The target is Cindoxin, from Actinomycetes.

Target sequence: MNVIILYGTESGNAEMVADDVAEFLGDNDFDATVTAMDDFDVTGFDDLTAGDTRLLLITSTYGEGGLPATAEPLHSELSGSRPDLTGIEFLAFGLGDSTYETYNNAVDVLSAAFTDLGARLVGEIGRHDAASGEDPSEIAIDWARVALVESAALAV

Starting binder sequence: MTKDERKRRARRERYAGRMSEEQNEATDANIEANRRVARRLSYLKGLREARARGLDTSPLSAAEIERLIAEATPVMIALNRRDVGPPPQ

A model of the two together, with the target as the first chain:
């Protein structure tokens, strides 16, 4: 199983989480790669419909519930060119702060953009709360263990 | 090479030619600070759990463990908040 991790970050925490999740997946026999959302061309989605590859979106929520700077170009491209994402499966994990009403809004916005274009959200969106004092990488790995590793084991 | 050094190298390769050395160094420092505080909290919470089960052999008292957790937790929250939340007014 191949996983392409796309991250959106303002200050680097979501990138750190993406790298840590990729290492965890690699230790569990996945082929995981990490790419910034602002470095991903939407034409690359065409290659994903051909096989056993899933997307994993990892993004923080910044500003008044907005997308972080690295995620904005991808969202704009999806809204503008509106590629057909039918046949693409993705998972999503958000970094947010429960002290704000816009808690984890960015992961919800991006997930909706993907599903509106035909992609399928696999499982439930994972979420980290900055106010919890928990390590975001630990929470994301615990979530990925259930969402990607244990789910694949049950399908066998 | 340590796992942390390997991840730092991979990140630097992703941004080769696109970020200044100062930007890369600032991001590395943020990630290292996050990892250091997260590992300290994980260790202390592990001691708390072991003590609750009667398995703790640490020289730290229960009160010292709780004090150290209380001191590190706001630091972890602040580090977590660097990438989230609303913009300043």
């Amino acid at each position: 199983m191949n996983v392409i991790i796309l991250y959106g970050t303002e200050s680097g925490n979501a990138e750190m989480v993406a790298d840590d999740v990729a290492e965890f997946l690699g230790d569990n026999d996945f082929d995981a790669t990490v790419t910034a959302m602002d470095d991903f061309d939407v034409t690359g989605f065409d290659d994903l419909t051909a096989g056993d590859t899933r997307l994993l979106l990892i993004t923080s929520t910044y500003g008044e519930g907005g997308l972080p700077a690295t995620a904005e170009p991808l969202h704009s491209e999806l809204s503008g060119s509106r590629p057909d994402l039918t046949g693409i499966e993705f998972l999503a994990f958000g970094l947010g702060d429960s002290t704000y009403e816009t808690y984890n809004n960015a992961v919800d916005v991006l997930s909706a953009a993907f599903t509106d274009l035909g992609a399928r959200l696999v499982g439930e969106i994972g979420r980290h709360d900055a106010a919890s004092g928990e390590d975001p990488s630990e929470i994301a790995i615990d979530w990925a263990r259930v969402a990607l590793v244990e789910s694949a084991a049950l399908a066998v | 090479m340590t796992k942390d050094e390997r991840k730092r190298r991979a990140r630097r390769e992703r941004y080769a030619g696109r970020m200044s050395e100062e930007q890369n160094e600032a991001t590395d420092a943020n990630i290292e600070a996050n990892r250091r505080v997260a590992r300290r909290l994980s260790y202390l919470k592990g001691l708390r759990e072991a003590r609750a089960r009667g398995l703790d052999t640490s020289p730290l008292s229960a009160a010292e463990i709780e004090r150290l957790i209380a001191e590190a937790t706001p630091v972890m929250i602040a580090l977590n908040r660097r990438d989230v939340g609303p913009p300043p007014q």

All structures and binding outcomes here are predicted by computation, and none has been measured.

If the K3R/V84A variant were made, would it lose its grip on the target? No, its predicted grip tightens. In the binder's first helix, R3 keeps lysine's contact with target E23 and adds salt bridges to E23 and D27. In the binder's tail loop, the smaller A84 gives up target L95 but still rests on G96. Either substitution could be responsible, and both enter the template, the best design so far.

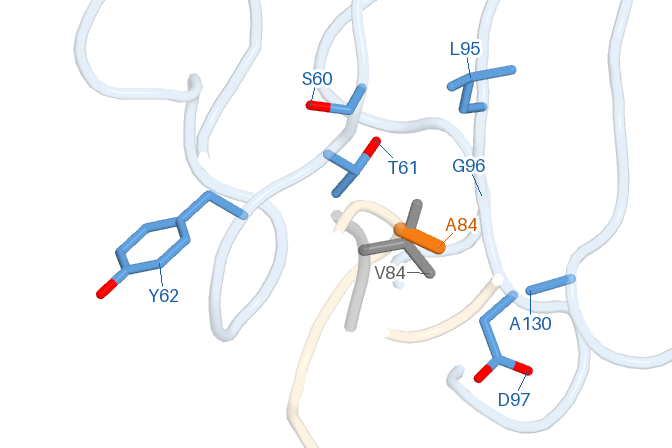
V84A near target L95 and G96, with the old side chain gray, the new one orange and target residues blue. Throughout, dashed lines are the polar contacts of just the one model drawn; the discussion ignores those that don't recur across predictions.

Should we expect R11H/R18H to leave binding intact, or change it? It should leave it about intact. In the first helix, H11 loses arginine's packing against target E15. In the following loop, H18 replaces a salt bridge to target D39 with a hydrogen bond, which may be an adequate stand-in. The template is unchanged.

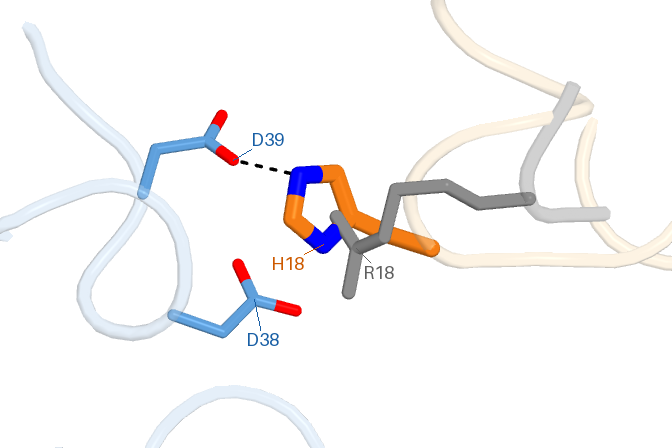
R18H beside target D38 and D39, with the old binder overlaid on the new pose.

Does the L79M/A84V variant hold the target more tightly? Seemingly not; its modelled grip loosens. Position 79, in the third helix, bonds to target N13 through its backbone with either side chain. Valine at 84 regains target L95, but binder R81 and P86 lose packing against target D97 and G63. The larger residue may unsettle its neighbours, though L79M could also contribute. Neither is kept.

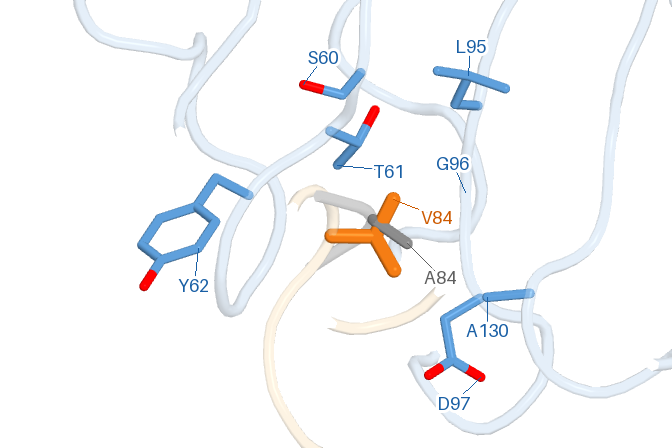
A84V near target S60, L95 and G96.

Suppose K45Y/A84I were introduced. What would happen to binding? It is predicted to weaken. Tyrosine at 45, in the second helix, forfeits lysine's salt bridge to target E134. I84 reaches beyond target G96 to L95, D97 and Y100, but binder R81 and P86 again lose packing. Crowding, the lost charge pair or both could be the cause, and the template stays.

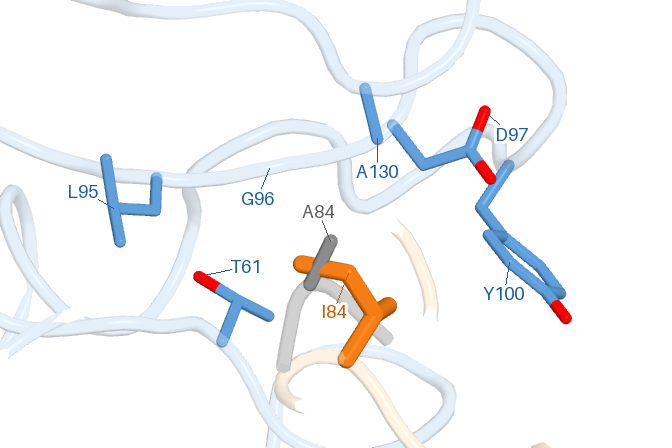
A84I among target L95, G96, D97 and Y100.

Is complex formation favoured or disfavoured by R3N/R35K? Neither, by the prediction. N3 trades the salt bridges to target E23 and D27 for a hydrogen bond to E23, so those charge pairs seem dispensable. In the second helix, K35 does what arginine does, lying against target M16 and pairing with D20. The template keeps both arginines.

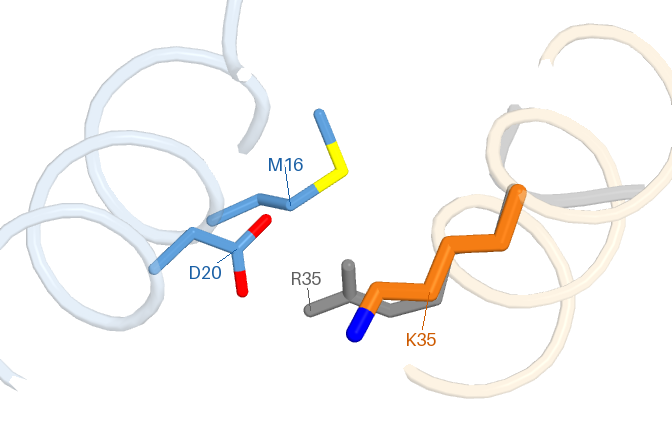
R35K beside target M16 and D20.

Would a Y15F/R82E variant lose its grip? Yes, its computed grip loosens. Without the hydroxyl, F15 in the first helix cannot hydrogen-bond to target Y7, and it shifts from E15 to pack against Y7 and A36. E82 retains the backbone bond to target S11 but brings negative charge toward an acidic protein. Either could be costly, and both are dropped.

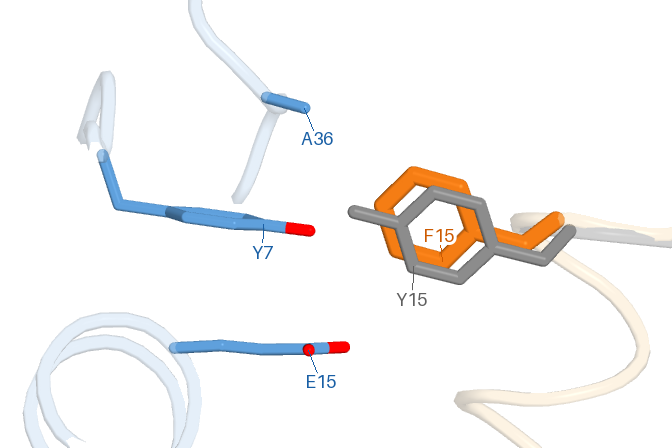
Y15F near target Y7, E15 and A36.

Should R3A/R81D leave binding intact, or change it? The prediction leaves it essentially intact. A3 only grazes target E23. In the third helix, D81 replaces a salt bridge to target D97 with a close approach of like charges, but it also packs against and hydrogen-bonds to target Y100, which may compensate. Neither substitution is adopted.

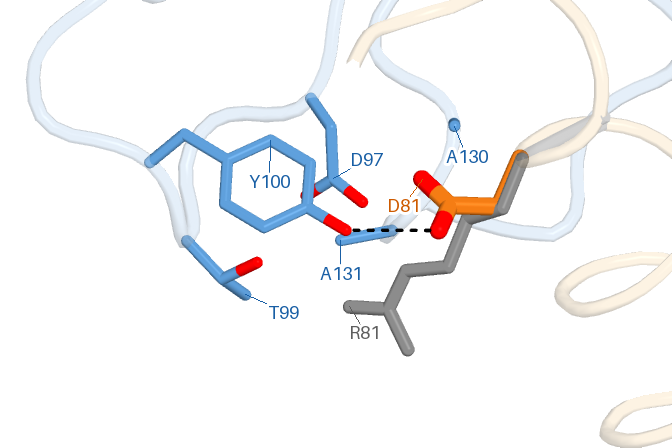
R81D near target D97 and Y100.

Does the Y15W/T73I variant hold on more tightly? Seemingly yes, in the model. Tryptophan exchanges tyrosine's hydrogen bond to target Y7 for one to E15, still packs against E15 and extends to T70. In the third helix, I73 only brushes target G133, as threonine does. The visible changes centre on W15, but its effect cannot be separated from that of I73. Both join the template.

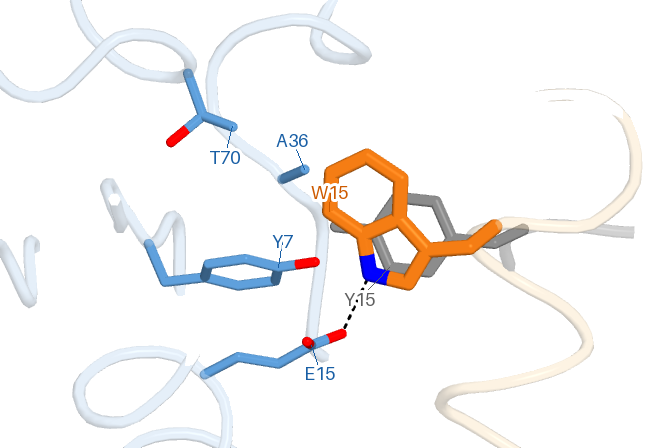
Y15W among target Y7, E15 and T70.

Suppose R11H/G85V were introduced. How would binding respond? It is predicted to weaken sharply. H11 keeps contact with target E15 and adds a hydrogen bond. In the tail, V85 packs against target D97 and Y100 but loses glycine's backbone bond to T61. Since R11H is tolerated in an earlier pairing, suspicion falls on G85V: glycine can adopt backbone shapes that branched valine resists. The template stands.

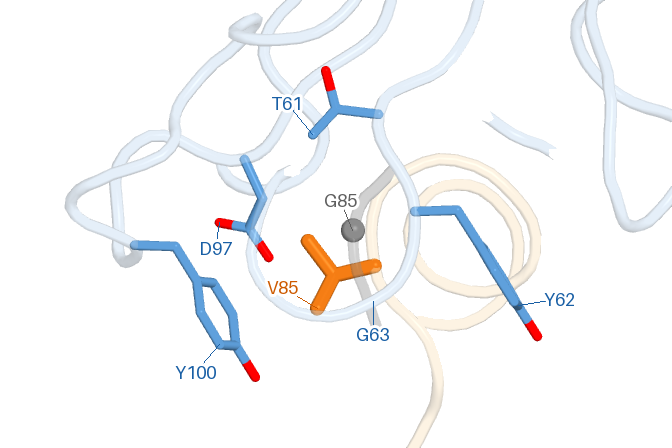
G85V near target T61, D97 and Y100.

Is complex formation favoured or disfavoured by I31L/D83A? Strongly disfavoured, according to the prediction. L31, in the second helix, packs against target M16 just as isoleucine does. At the start of the tail, D83 hydrogen-bonds to target T9 and S60 and to the backbone of E10, S11, N13 and A14. Alanine retains only a backbone bond to S11 and contact with N13. Losing this nest around the carboxylate is the likelier cause, and neither substitution is kept.

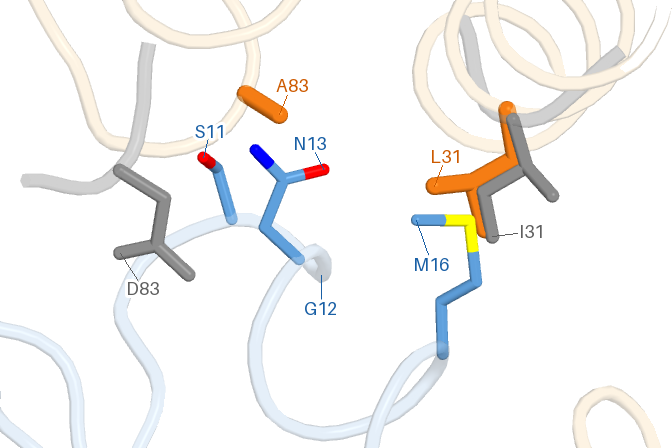
D83A and I31L near target S11, N13 and M16, with the old binder overlaid on the new pose.

If the W15R variant were made, would its grip slip? No, its predicted grip tightens. Arginine gives up tryptophan's hydrogen bond to target E15 and its packing on E15 and T70, forming a salt bridge to E15 instead. Nearby, binder R11 gains a salt bridge to target D19. This lone substitution suggests that the acidic patch prefers a positive charge to a broad ring, and R15 enters the template.

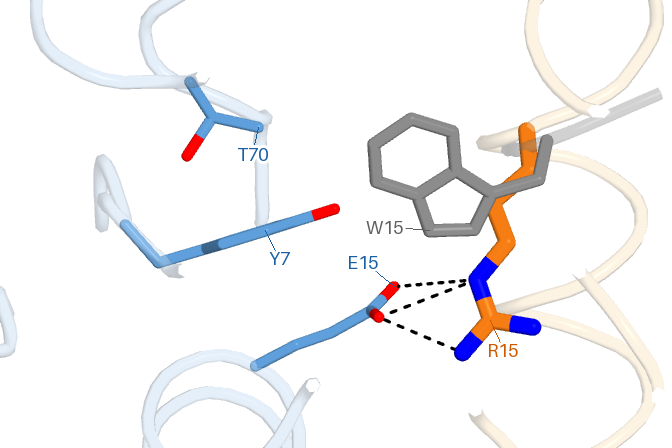
W15R near target Y7, E15 and T70.

Should we expect R18P to leave binding intact, or change it? Change it, for the worse, the model says. In this template R18 forms a salt bridge with target D38 and packs against D39, whereas proline makes no lasting contact. Unlike the histidine tolerated earlier, proline cannot donate a hydrogen bond, and it may also constrain the loop. R18 stays.

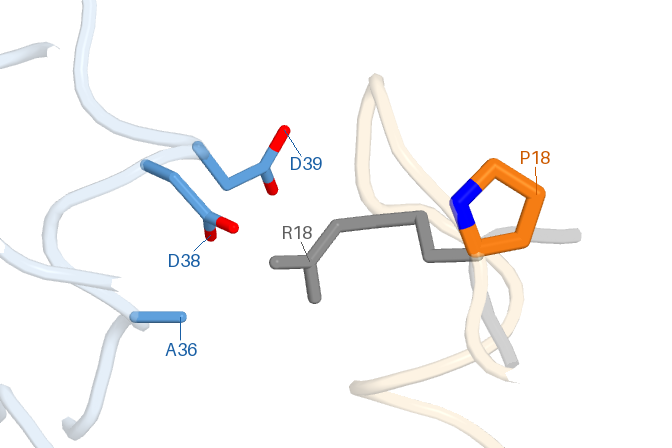
R18P near target D38 and D39.

Does the R3H/N30Y variant hold the target more tightly? Seemingly not; its predicted grip loosens. H3 is left with a hydrogen bond to target E23. In the second helix, N30 hydrogen-bonds to target N13 and the backbone of S11, while tyrosine merely packs against them. Position 3 accepts asparagine and alanine in other variants, so losing these bonds at 30 is the more plausible cause. The template is unchanged.

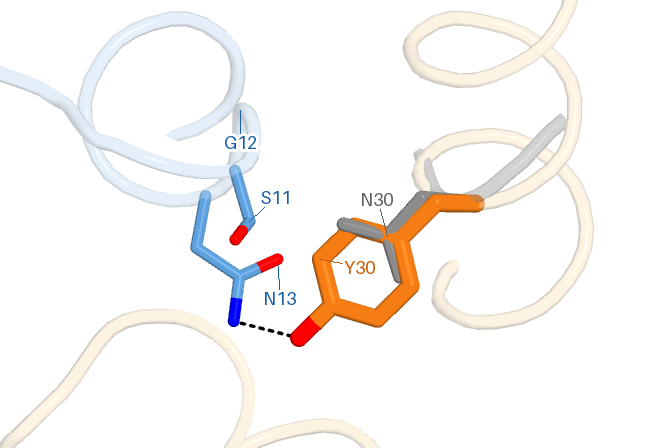
N30Y beside target S11, G12 and N13.

Suppose R6F/D83A were introduced. What would become of binding? It would probably weaken, going by the prediction. Position 6, in the first helix, has no consistent target contact as either residue. A83 loses aspartate's hydrogen-bond network, leaving contact with target N13 and a backbone bond to S60. With both D83A variants faring worse, the aspartate looks important, and the template retains it.

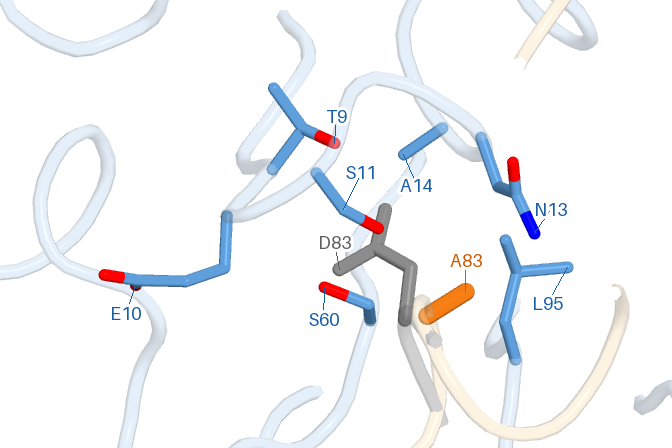
D83A among target T9, S11, N13, A14 and S60.

Is complex formation favoured or disfavoured by G46S? Neither; it is computed to be about the same. Position 46, in the second helix, makes no lasting target contact as glycine or serine, so the added hydroxyl apparently has nothing to engage. The template keeps glycine.

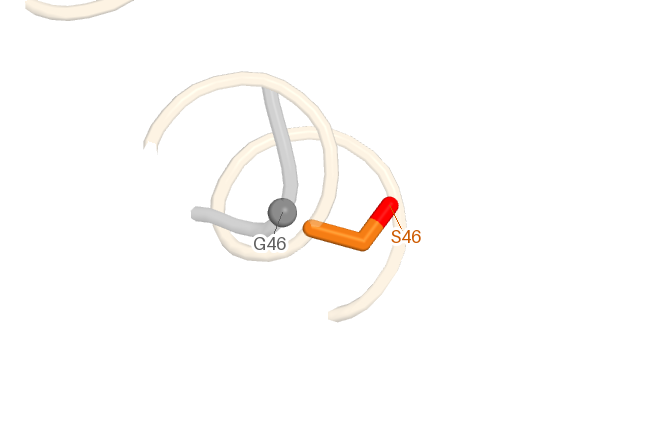
G46S, with no target residue close enough to be drawn.

The best design overall is the template that emerges from W15R. Relative to the start it carries K3R, Y15R, T73I and V84A, and it is predicted to bind far better, with a confidently modelled interface.

Final binder sequence: MTRDERKRRARRERRAGRMSEEQNEATDANIEANRRVARRLSYLKGLREARARGLDTSPLSAAEIERLIAEAIPVMIALNRRDAGPPPQ

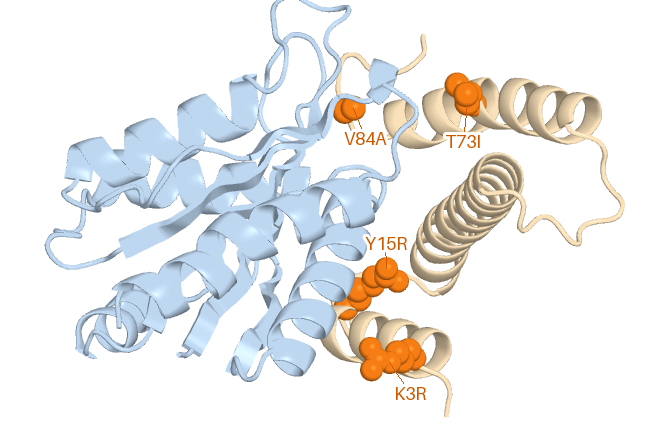
The whole final complex, with the target pale blue, the binder pale orange and side chains that differ from the start as orange spheres.

The predictions favour a binder that meets this target's acidic surface with positive side chains. The clearest cases are binder R15, facing target E15, and R18, facing target D38 and D39. Binder K7, R11, R14 and R35 add salt bridges across target E15, D19, D20 and E23, and K45 pairs with target E134. Not every charge seems necessary, since variants replacing R3, R11 or R81 can hold their own. Binder I31 supplies nonpolar packing against target M16.

Around the target loop from T9 to N13, the predictions favour short polar side chains that make hydrogen bonds: aspartate at binder position 83 and asparagine at 30. Next to D83, they favour small residues, alanine at 84 and glycine at 85, although these preferences all come from paired substitutions. They argue against proline at 18, removing the carboxylate at 83, and adding bulk at 30, 84 or 85, where extra packing comes with weaker predicted binding.